# Varying a minibinder against a bacterial DNA-binding domain protein

The target was a bacterial methylated-DNA-[protein]-cysteine S-methyltransferase DNA binding domain-containing protein.

Target sequence: MGSTNFFDKVYEIVKKIPKGKVMTYGQIAEILGTQDARRVGWALHGNTDPKIPCHRVVNKEGSVAKNYAFEGWEEQKRKLLAEGVKFKNEKCVDLEKCRW

Starting binder sequence: SEEEEILREDLELLYKKLKERLRRILEEGKISNEELIRKVKKRYDEFFDEVLNHPEFGPPLSDEIRNLALRLKREAKQKIIDYIREWEREHGRQ

The two are predicted to dock like this:
């Protein structure tokens, strides 16, 4: 059995987020049994697999990440808009409609 | 400590994954190495500052753990910069 590190556990959750929905860093941390969402932040920033939809993870206010990939928040927003995610303001997803 | 060991393991894995992503960017050759270094420096500092300081990621770290995280950040950032410069020497100018 190969090692399953914390980052891989994060990616397994994130790959299940359907198009049009988002999760927060805190939601993922809770599923993994921790109050430390920093570990989720490290994992998502380190993702190298373009098939894992890391753009579907936002903060607790629904805000897209300033430092999403190298392209930044505009690229994350563009991807979310293409998937039908609703925004309540310039940077924040409408979590009442789109949180999974 | 256990918290210290977890942090070291997470940040070492992050470094390895970022290096892997950078290798692919370098192989594509669509951005100059100087521009890539500038982006890496900026994003690395801003990303770590956000995760270390914003309360959404958890309660404040102890000074000991925070100082360790900052040291590990600086070391990994320098290793990434050195890797980009070494890649350039081995594969020619970009």
């Amino acid at each position: 059995m190969g090692s399953t590190n914390f980052f891989d556990k994060v990616y397994e959750i994130v790959k299940k987020i359907p198009k049009g929905k988002v999760m927060t860093y805190g939601q993922i941390a809770e599923i993994l049994g921790t109050q430390d969402a920093r570990r989720v932040g490290w994992a998502l920033h380190g993702n190298t697999d373009p098939k894992i939809p890391c753009h579907r993870v936002v903060n607790k206010e629904g805000s897209v990440a300033k430092n999403y990939a190298f392209e930044g928040w505009e690229e994350q927003k563009r991807k979310l808009l293409a998937e039908g995610v609703k925004f309540k303001n310039e940077k924040c997803v409408d979590l009442e409609k789109c949180r999974w | 400590s256990e918290e210290e060991e977890i942090l070291r393991e997470d940040l070492e894995l992050l470094y390895k994954k970022l290096k892997e992503r950078l290798r692919r960017i370098l192989e594509e050759g669509k951005i100059s190495n100087e521009e890539l270094i500038r982006k890496v420096k900026k994003r690395y500092d801003e990303f770590f500052d956000e995760v270390l300081n914003h309360p959404e990621f958890g309660p404040p770290l102890s000074d000991e753990i925070r100082n360790l995280a900052l040291r590990l950040k600086r070391e990994a950032k320098q290793k990434i910069i050195d890797y980009i410069r070494e890649w350039e020497r081995e594969h020619g100018r970009q």

All structures and outcomes here are computed predictions, and none has been checked by experiment.

## Round 1: Leu61Met

Leu61, in the loop after the binder's second helix, rested against the target's Arg38. The Leu61Met variant was predicted to keep the affinity of the starting design.

Methionine met the same arginine, suggesting that either hydrophobic side chain could cover it. The starting design remained the template, the best design so far and the base for the next mutation.

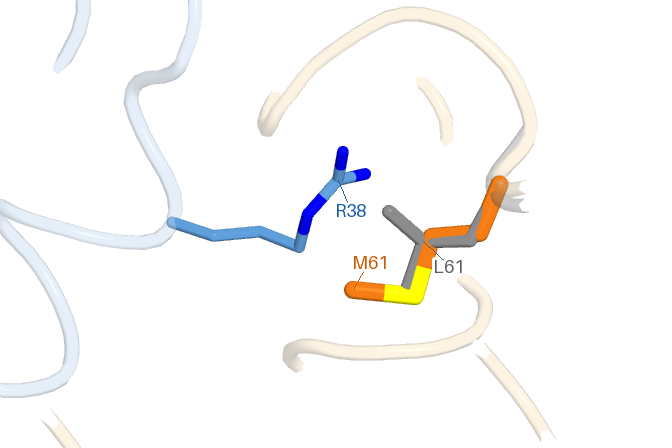
Leu61Met beside the target's Arg38, with the old side chain in gray, the new one in orange and the target's residues in blue. Each close-up shows one of several predicted models, with close polar atoms joined by dashes; a bond that most other predictions lack is treated as absent in the text.

## Round 2: Asp10Trp

Asp10, on the binder's first helix, lay against the target's Phe7 and formed a salt bridge with its Arg39. For the binder carrying Asp10Trp, the modelled association was strongly disfavored relative to the template, and the mutation was dropped.

The variant could not be placed reliably on the target, so its contacts are unknown. Losing the charge pair and forcing in a large ring are both plausible causes.

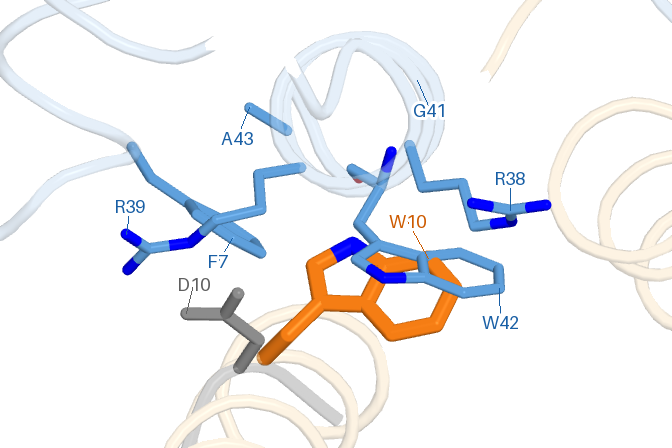
Asp10Trp, overlaid on the template's pose, with the target's Phe7, Arg39 and Trp42.

## Round 3: Glu56Asp

The binder's loop residue Glu56 touched and hydrogen bonded to the target's Asn59, close to the like charge of target Glu61. Shortening it to aspartate left the predicted interaction essentially undisturbed.

Asp56 kept the hydrogen bond and added a salt bridge to the target's Lys60, but the nearby repulsion remained. Surface charge pairs compete with water, which may be why the new one bought so little. The template kept Glu56.

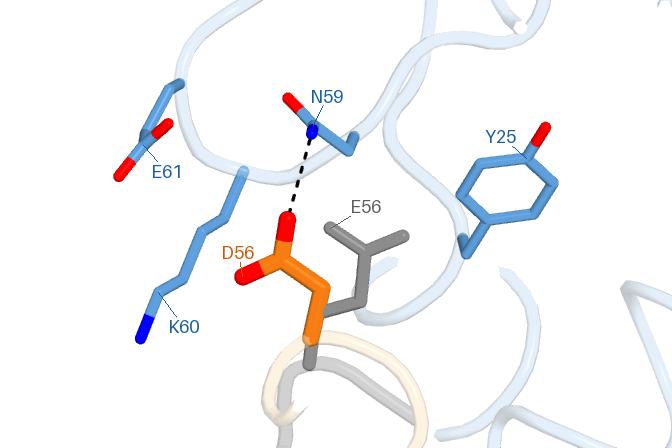
Glu56Asp among the target's Tyr25, Asn59, Lys60 and Glu61.

## Round 4: Lys17Tyr + Leu52Gln

Lys17, on the binder's first helix, lay across the target's Phe7, Tyr11 and Gly46, while Leu52, on the second, touched target Trp42. Lys17Tyr + Leu52Gln yielded a binder expected to grip the target less firmly than the template, and neither mutation was kept.

Tyr17 retained lysine's neighbors and added hydrogen bonds to the target's Asn5 and Asp8. Gln52 made a backbone hydrogen bond with target Arg38 but left Trp42. Uncovering part of that ring may have outweighed the polar gains, though the two mutations were not tried separately.

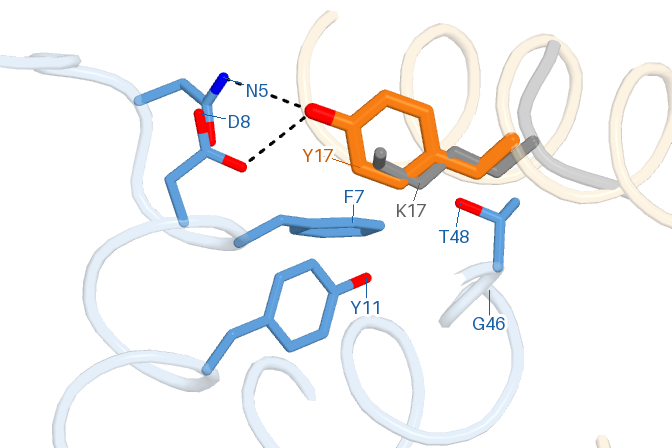
Lys17Tyr with the target's Asn5, Phe7, Asp8, Tyr11 and Gly46.

## Round 5: Phe48Asp

Phe48, on the binder's second helix, also leaned on the target's Trp42. With aspartate in its place, predicted binding went down, so the phenylalanine stayed.

Asp48 found no lasting partner on the target, although the binder's Leu7 now reached Trp42. A short, charged side chain was probably a poor substitute for an aromatic ring beside this largely nonpolar surface.

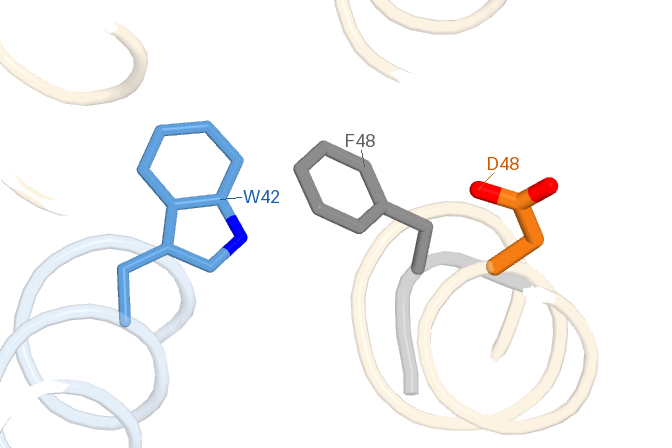
Phe48Asp next to the target's Trp42.

## Round 6: Phe47Ile

One position earlier, the binder's Phe47 sat against the target's Gly41, Trp42 and His45. The Phe47Ile variant was predicted to gain affinity, and it became the template.

Ile47 held on to Trp42 and His45 but no longer reached Gly41. Elsewhere, binder Leu7 met target Trp42, binder Asp10 settled against target Arg39, and binder Lys17 traded the target's Phe7 for a salt bridge with its Asp8. The binder's Phe57 lost its backbone hydrogen bonds to the target. These scattered changes suggest that a smaller hydrophobic side chain let the helices seat more comfortably.

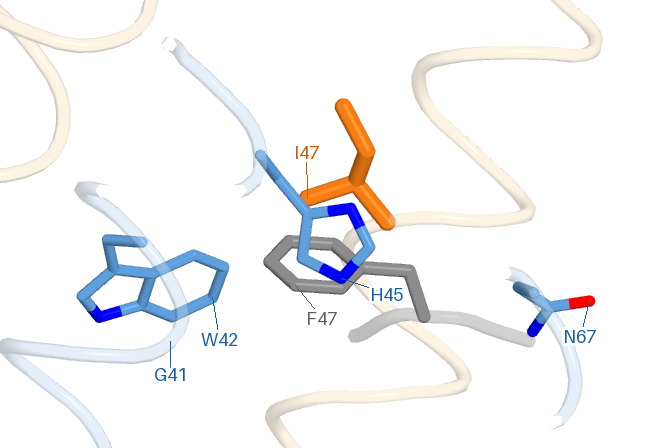
Phe47Ile with the target's Gly41, Trp42, His45 and Asn67.

## Round 7: Ile47Tyr + Glu56Tyr

In the new template, Ile47 touched the target's Trp42 and His45, while Glu56 lay against its Tyr25 and hydrogen bonded to its Asn59. With tyrosine at both positions, the computed association was disfavored relative to the template, and the pair was set aside.

Tyr47 contacted the target's His45 and Asn67 but not Trp42. Tyr56 touched only Asn59, without the hydrogen bond. An aromatic ring may fit poorly at position 47, as the previous round implied, but the loop mutation could share the blame.

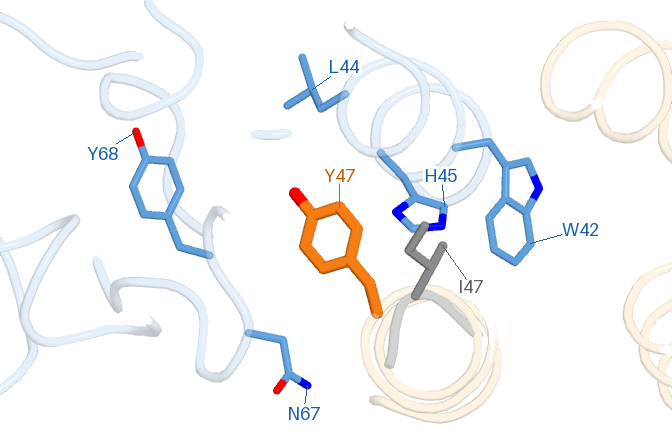
Ile47Tyr with the target's Trp42, His45 and Asn67.

## Round 8: Glu46Asp

Glu46, on the binder's second helix, rested on the target's Asn67 and shared a backbone hydrogen bond with it. Glu46Asp left the modelled interaction about as strong as before and was not adopted.

The shorter Asp46 only grazed Asn67, while the binder's Glu50 gained a hydrogen bond to target His45. Perhaps the changes offset each other, or neither mattered much.

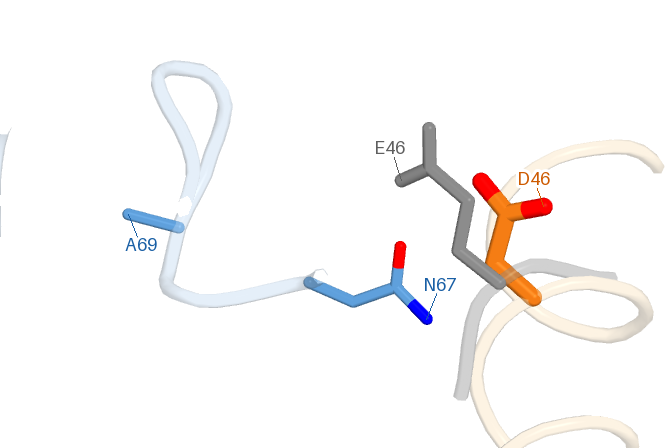
Glu46Asp near the target's Asn67 and Ala69.

## Round 9: Arg43Ala

From the binder's second helix, Arg43 hydrogen bonded to the target's His45 and the backbone of its Ala69. Arg43Ala yielded a binder predicted to grip the target far more firmly, and it took over as the template.

Ala43 gave up those bonds and tucked against the target's Phe70. On the binder's first helix, Leu14 regained target His45, and Lys17 returned to the target's Phe7 and Tyr11 at the cost of its salt bridge. The long, charged arginine had probably crowded the interface or been costly to bury, whereas a methyl group suited the nearby ring.

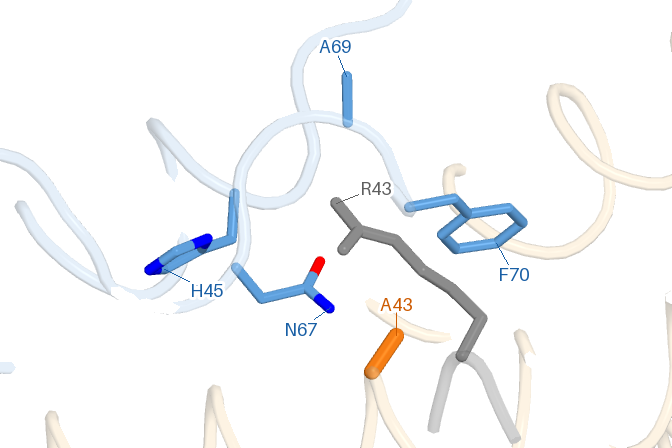
Arg43Ala with the target's His45, Asn67, Ala69 and Phe70.

## Round 10: Leu14Trp + Glu56His

The binder's Leu14 nestled among the target's Phe7, Trp42 and His45. In the loop, Glu56 touched target Tyr25, Asn59 and Lys60, hydrogen bonding to the backbone of the last. With Leu14Trp + Glu56His, predicted binding fell sharply, and both were discarded.

Trp14 kept the same neighbors and bonded to the backbone of Trp42, but the binder's Ile47 lost touch with that residue. His56 lost Tyr25 and the hydrogen bond. Crowding at the center of the interface is a likely explanation, although the histidine's share is unknown.

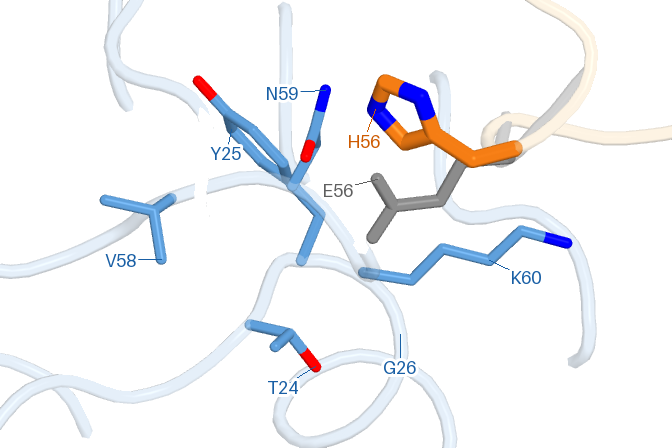
Glu56His with the target's Tyr25, Asn59 and Lys60.

## Round 11: Leu13Ser + Val51Trp

Leu13, on the binder's first helix, touched the target's Phe7. Val51, on the second, fitted against target Arg38, Gly41 and Trp42, with a backbone hydrogen bond to Arg38. The Leu13Ser + Val51Trp variant was predicted to lose a great deal of affinity, so the template stood.

Ser13 still reached Phe7. Trp51 lay over the target's Gly41, Trp42 and His45 and let go of Arg38. Farther off, binder Lys39 lost its salt bridge to target Glu71, and binder Val40 left target Phe70. The tryptophan may have levered the second helix out of place, while serine offered Phe7 less nonpolar surface.

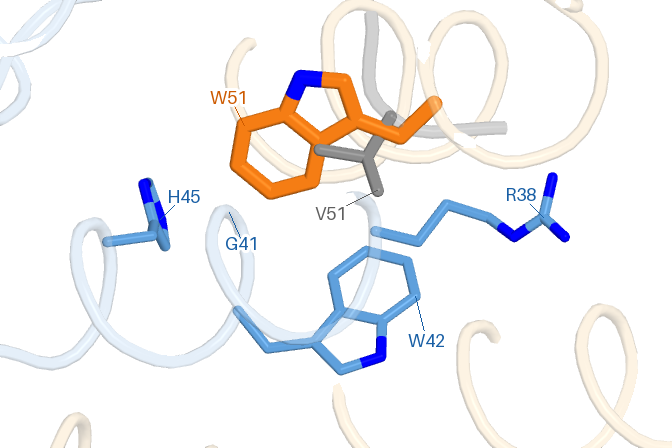
Val51Trp with the target's Arg38, Gly41, Trp42 and His45.

## Round 12: Lys17Gly + Leu22Thr

Both mutations fell on the binder's first helix, where Lys17 contacted the target's Phe7, Tyr11 and Gly46, and Leu22 just brushed its Phe70. For the binder carrying Lys17Gly + Leu22Thr, the computed association was favored over the template, and both were carried forward.

Gly17 only skimmed the target's Gly46 and Thr48, and Thr22 remained marginal at Phe70. Binder Arg24 and Leu36 gained contact with target Thr48 and Phe70, respectively, while binder Leu14 lost Phe7. The contacts do not clearly explain the gain, especially as glycine tends to destabilize helices. Removing lysine may have allowed a closer approach, but the credit belongs to the pair.

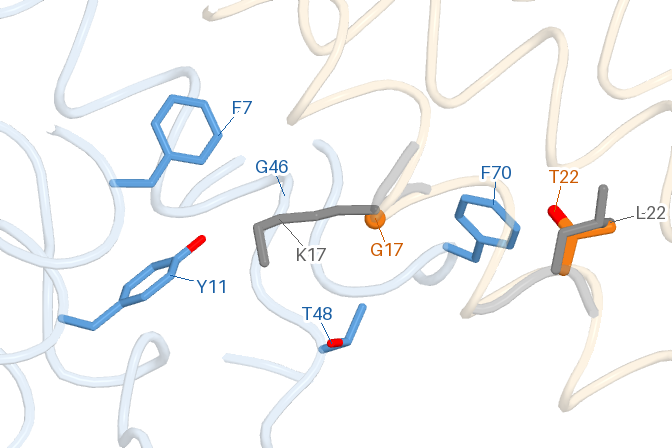
Lys17Gly + Leu22Thr with the target's Phe7, Tyr11, Gly46, Thr48 and Phe70.

## Round 13: Glu5Arg + Glu46Asp

Glu5, early in the binder's first helix, had no consistent target contact. Binder Glu46 now lay along the target's Lys66 and Asn67, hydrogen bonding to the latter. The predicted interaction was largely unaffected by Glu5Arg + Glu46Asp, and neither was retained.

Arg5 likewise stayed clear of the target. Asp46 preserved the old contacts and added a salt bridge to Lys66. As in round 8, either acid seemed to serve.

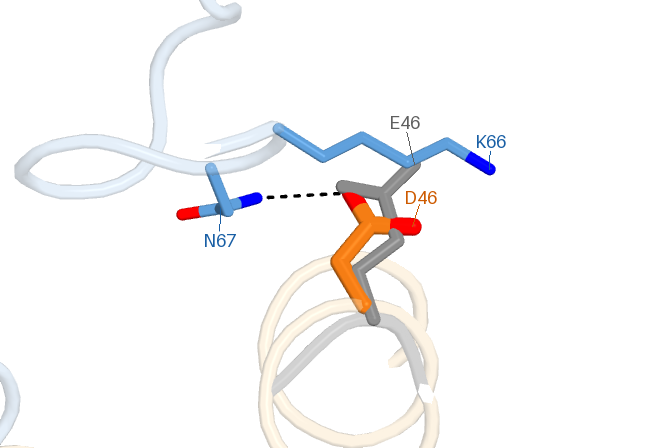
Glu46Asp beside the target's Lys66 and Asn67.

## Round 14: Val51Ile

The binder's Val51 still sat against the target's Arg38, Gly41 and Trp42. Val51Ile yielded a binder expected to grip about as firmly as the template, which kept its valine.

Ile51 reproduced those contacts and the backbone hydrogen bond to Arg38, though binder Glu50 lost its bond to target His45. The site apparently had room for another carbon without rewarding it.

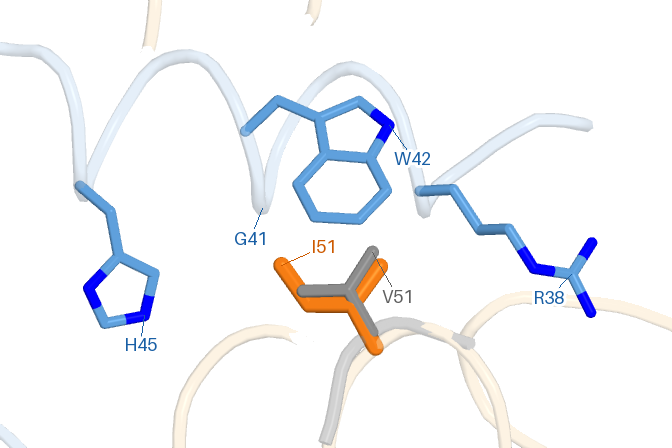
Val51Ile with the target's Arg38, Gly41, Trp42 and His45.

## Round 15: Arg21Gln

Arg21, on the binder's first helix, stretched along the target's Ala69 and Phe70 and hydrogen bonded to the backbone of its Asn47. With glutamine there, predicted binding stayed put, and so did the template.

Gln21 left Ala69 but kept Phe70 and bonded to the target backbone at His45 and Asn47. A neutral hydrogen bond donor seemed able to do the job without arginine's charge.

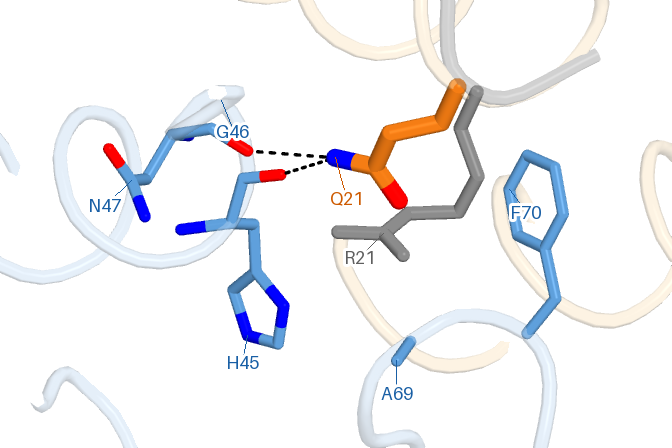
Arg21Gln with the target's His45, Asn47, Ala69 and Phe70.

## Round 16: Asp10Tyr

By now the binder's Asp10 touched the target's Phe7, Arg39 and Trp42, with its salt bridge to Arg39 intact. The Asp10Tyr variant was predicted to lose affinity and was not kept.

Tyr10 retained those neighbors and also reached the target's Ser3 and Phe6. However, the salt bridge was gone, and binder Ile6 lost contact with Arg39. Together with round 2, this suggests that a small acid suited the spot better than a broad aromatic surface.

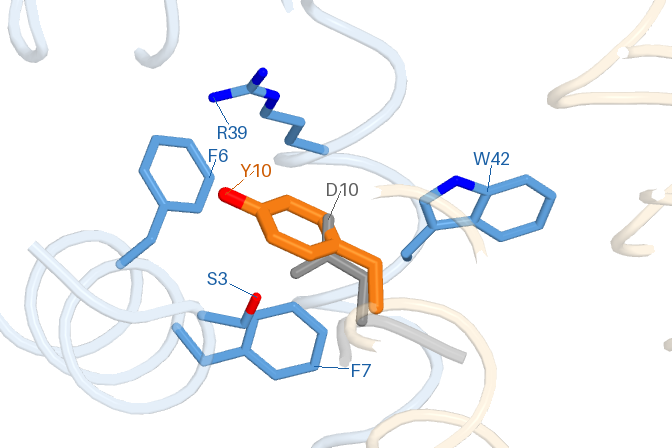
Asp10Tyr with the target's Ser3, Phe6, Phe7, Arg39 and Trp42.

## Round 17: Thr22Val

The binder's Thr22 made only glancing contact with the target's Phe70. For the binder carrying Thr22Val, the modelled association was on par with the template, so threonine stayed.

Valine, which swaps a hydroxyl for a methyl, sat more fully against the ring. The position was probably too peripheral for that to matter.

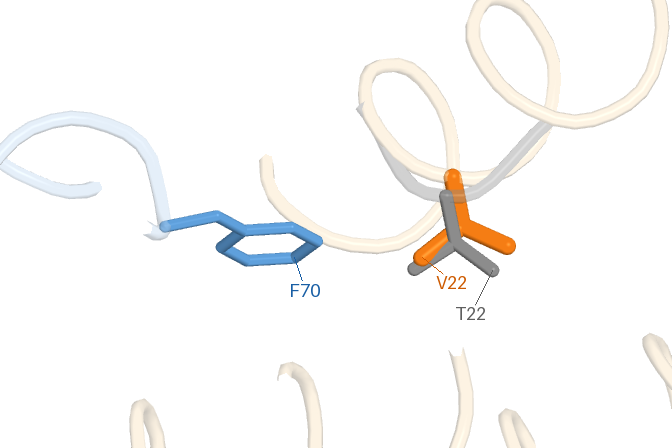
Thr22Val next to the target's Phe70.

## Round 18: Glu50Gln

Glu50, on the binder's second helix, hydrogen bonded to the target's His45. Glu50Gln left the predicted interaction about where it was, and the template was unchanged.

Gln50 kept that bond and added one to target Tyr25, while binder Phe57 regained a backbone bond with target Ala37. The negative charge appeared dispensable, and the added bonds brought no clear benefit.

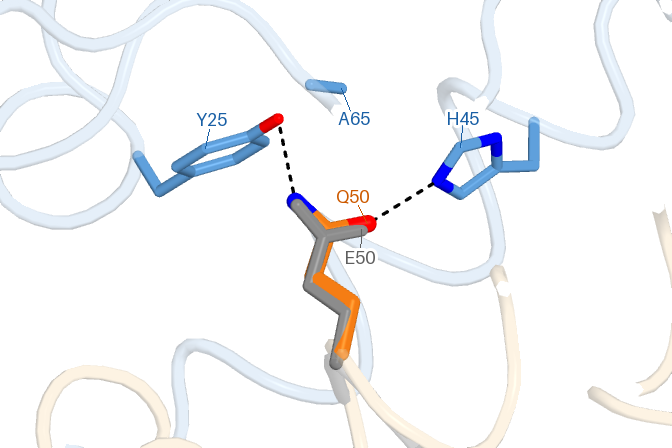
Glu50Gln with the target's Tyr25, His45 and Ala65.

## The final design: Lys17Gly + Leu22Thr + Arg43Ala + Phe47Ile

The best design overall was the template from round 12. It was predicted to bind far better than the starting design, with a confidently modelled interface.

Final binder sequence: SEEEEILREDLELLYKGLKERTRRILEEGKISNEELIRKVKKAYDEIFDEVLNHPEFGPPLSDEIRNLALRLKREAKQKIIDYIREWEREHGRQ

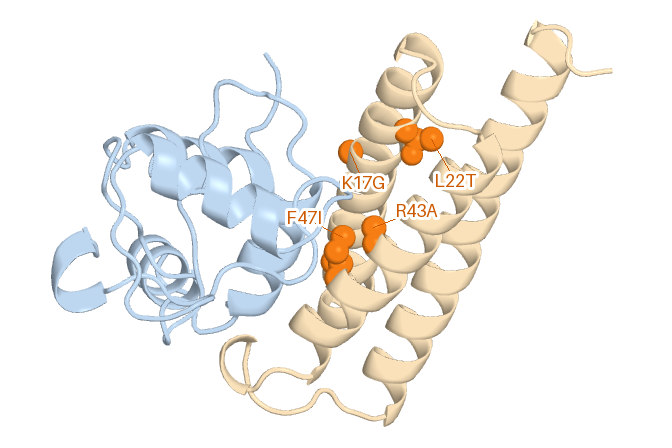
The whole final complex, with the target in pale blue, the binder in pale orange and the side chains that differ from the start as orange spheres.

## What this target wants from a binder

The predictions favor a close-fitting hydrophobic surface around the target's Trp42 and His45, supplied by binder Leu11, Leu14, Ile47, Phe48, Val51 and Leu52. Isoleucine was preferred to phenylalanine at 47, and either valine or isoleucine served at 51. The models argue against an acid at 48. Tryptophan at 14 or 51, tyrosine at 47 and glutamine at 52 also look risky, though each was tried only alongside another mutation.

Near the target's Phe70, they favor a small nonpolar residue at binder position 43, where alanine far outperformed a hydrogen-bonded arginine. Glycine at 17 with threonine at 22 was favored as a pair, and valine did as well as threonine. Opposite the target's Arg39, aspartate at binder position 10 was preferred to both aromatics tried.

The edges look more forgiving, accepting either acid at binder positions 46 and 56, glutamine at 21 or 50, and methionine at 61. Extra hydrogen bonds and salt bridges there made little predicted difference. Overall, the predictions favor keeping the target's Trp42 covered and its Arg39 paired, with side chains compact enough to let both binder helices lie close.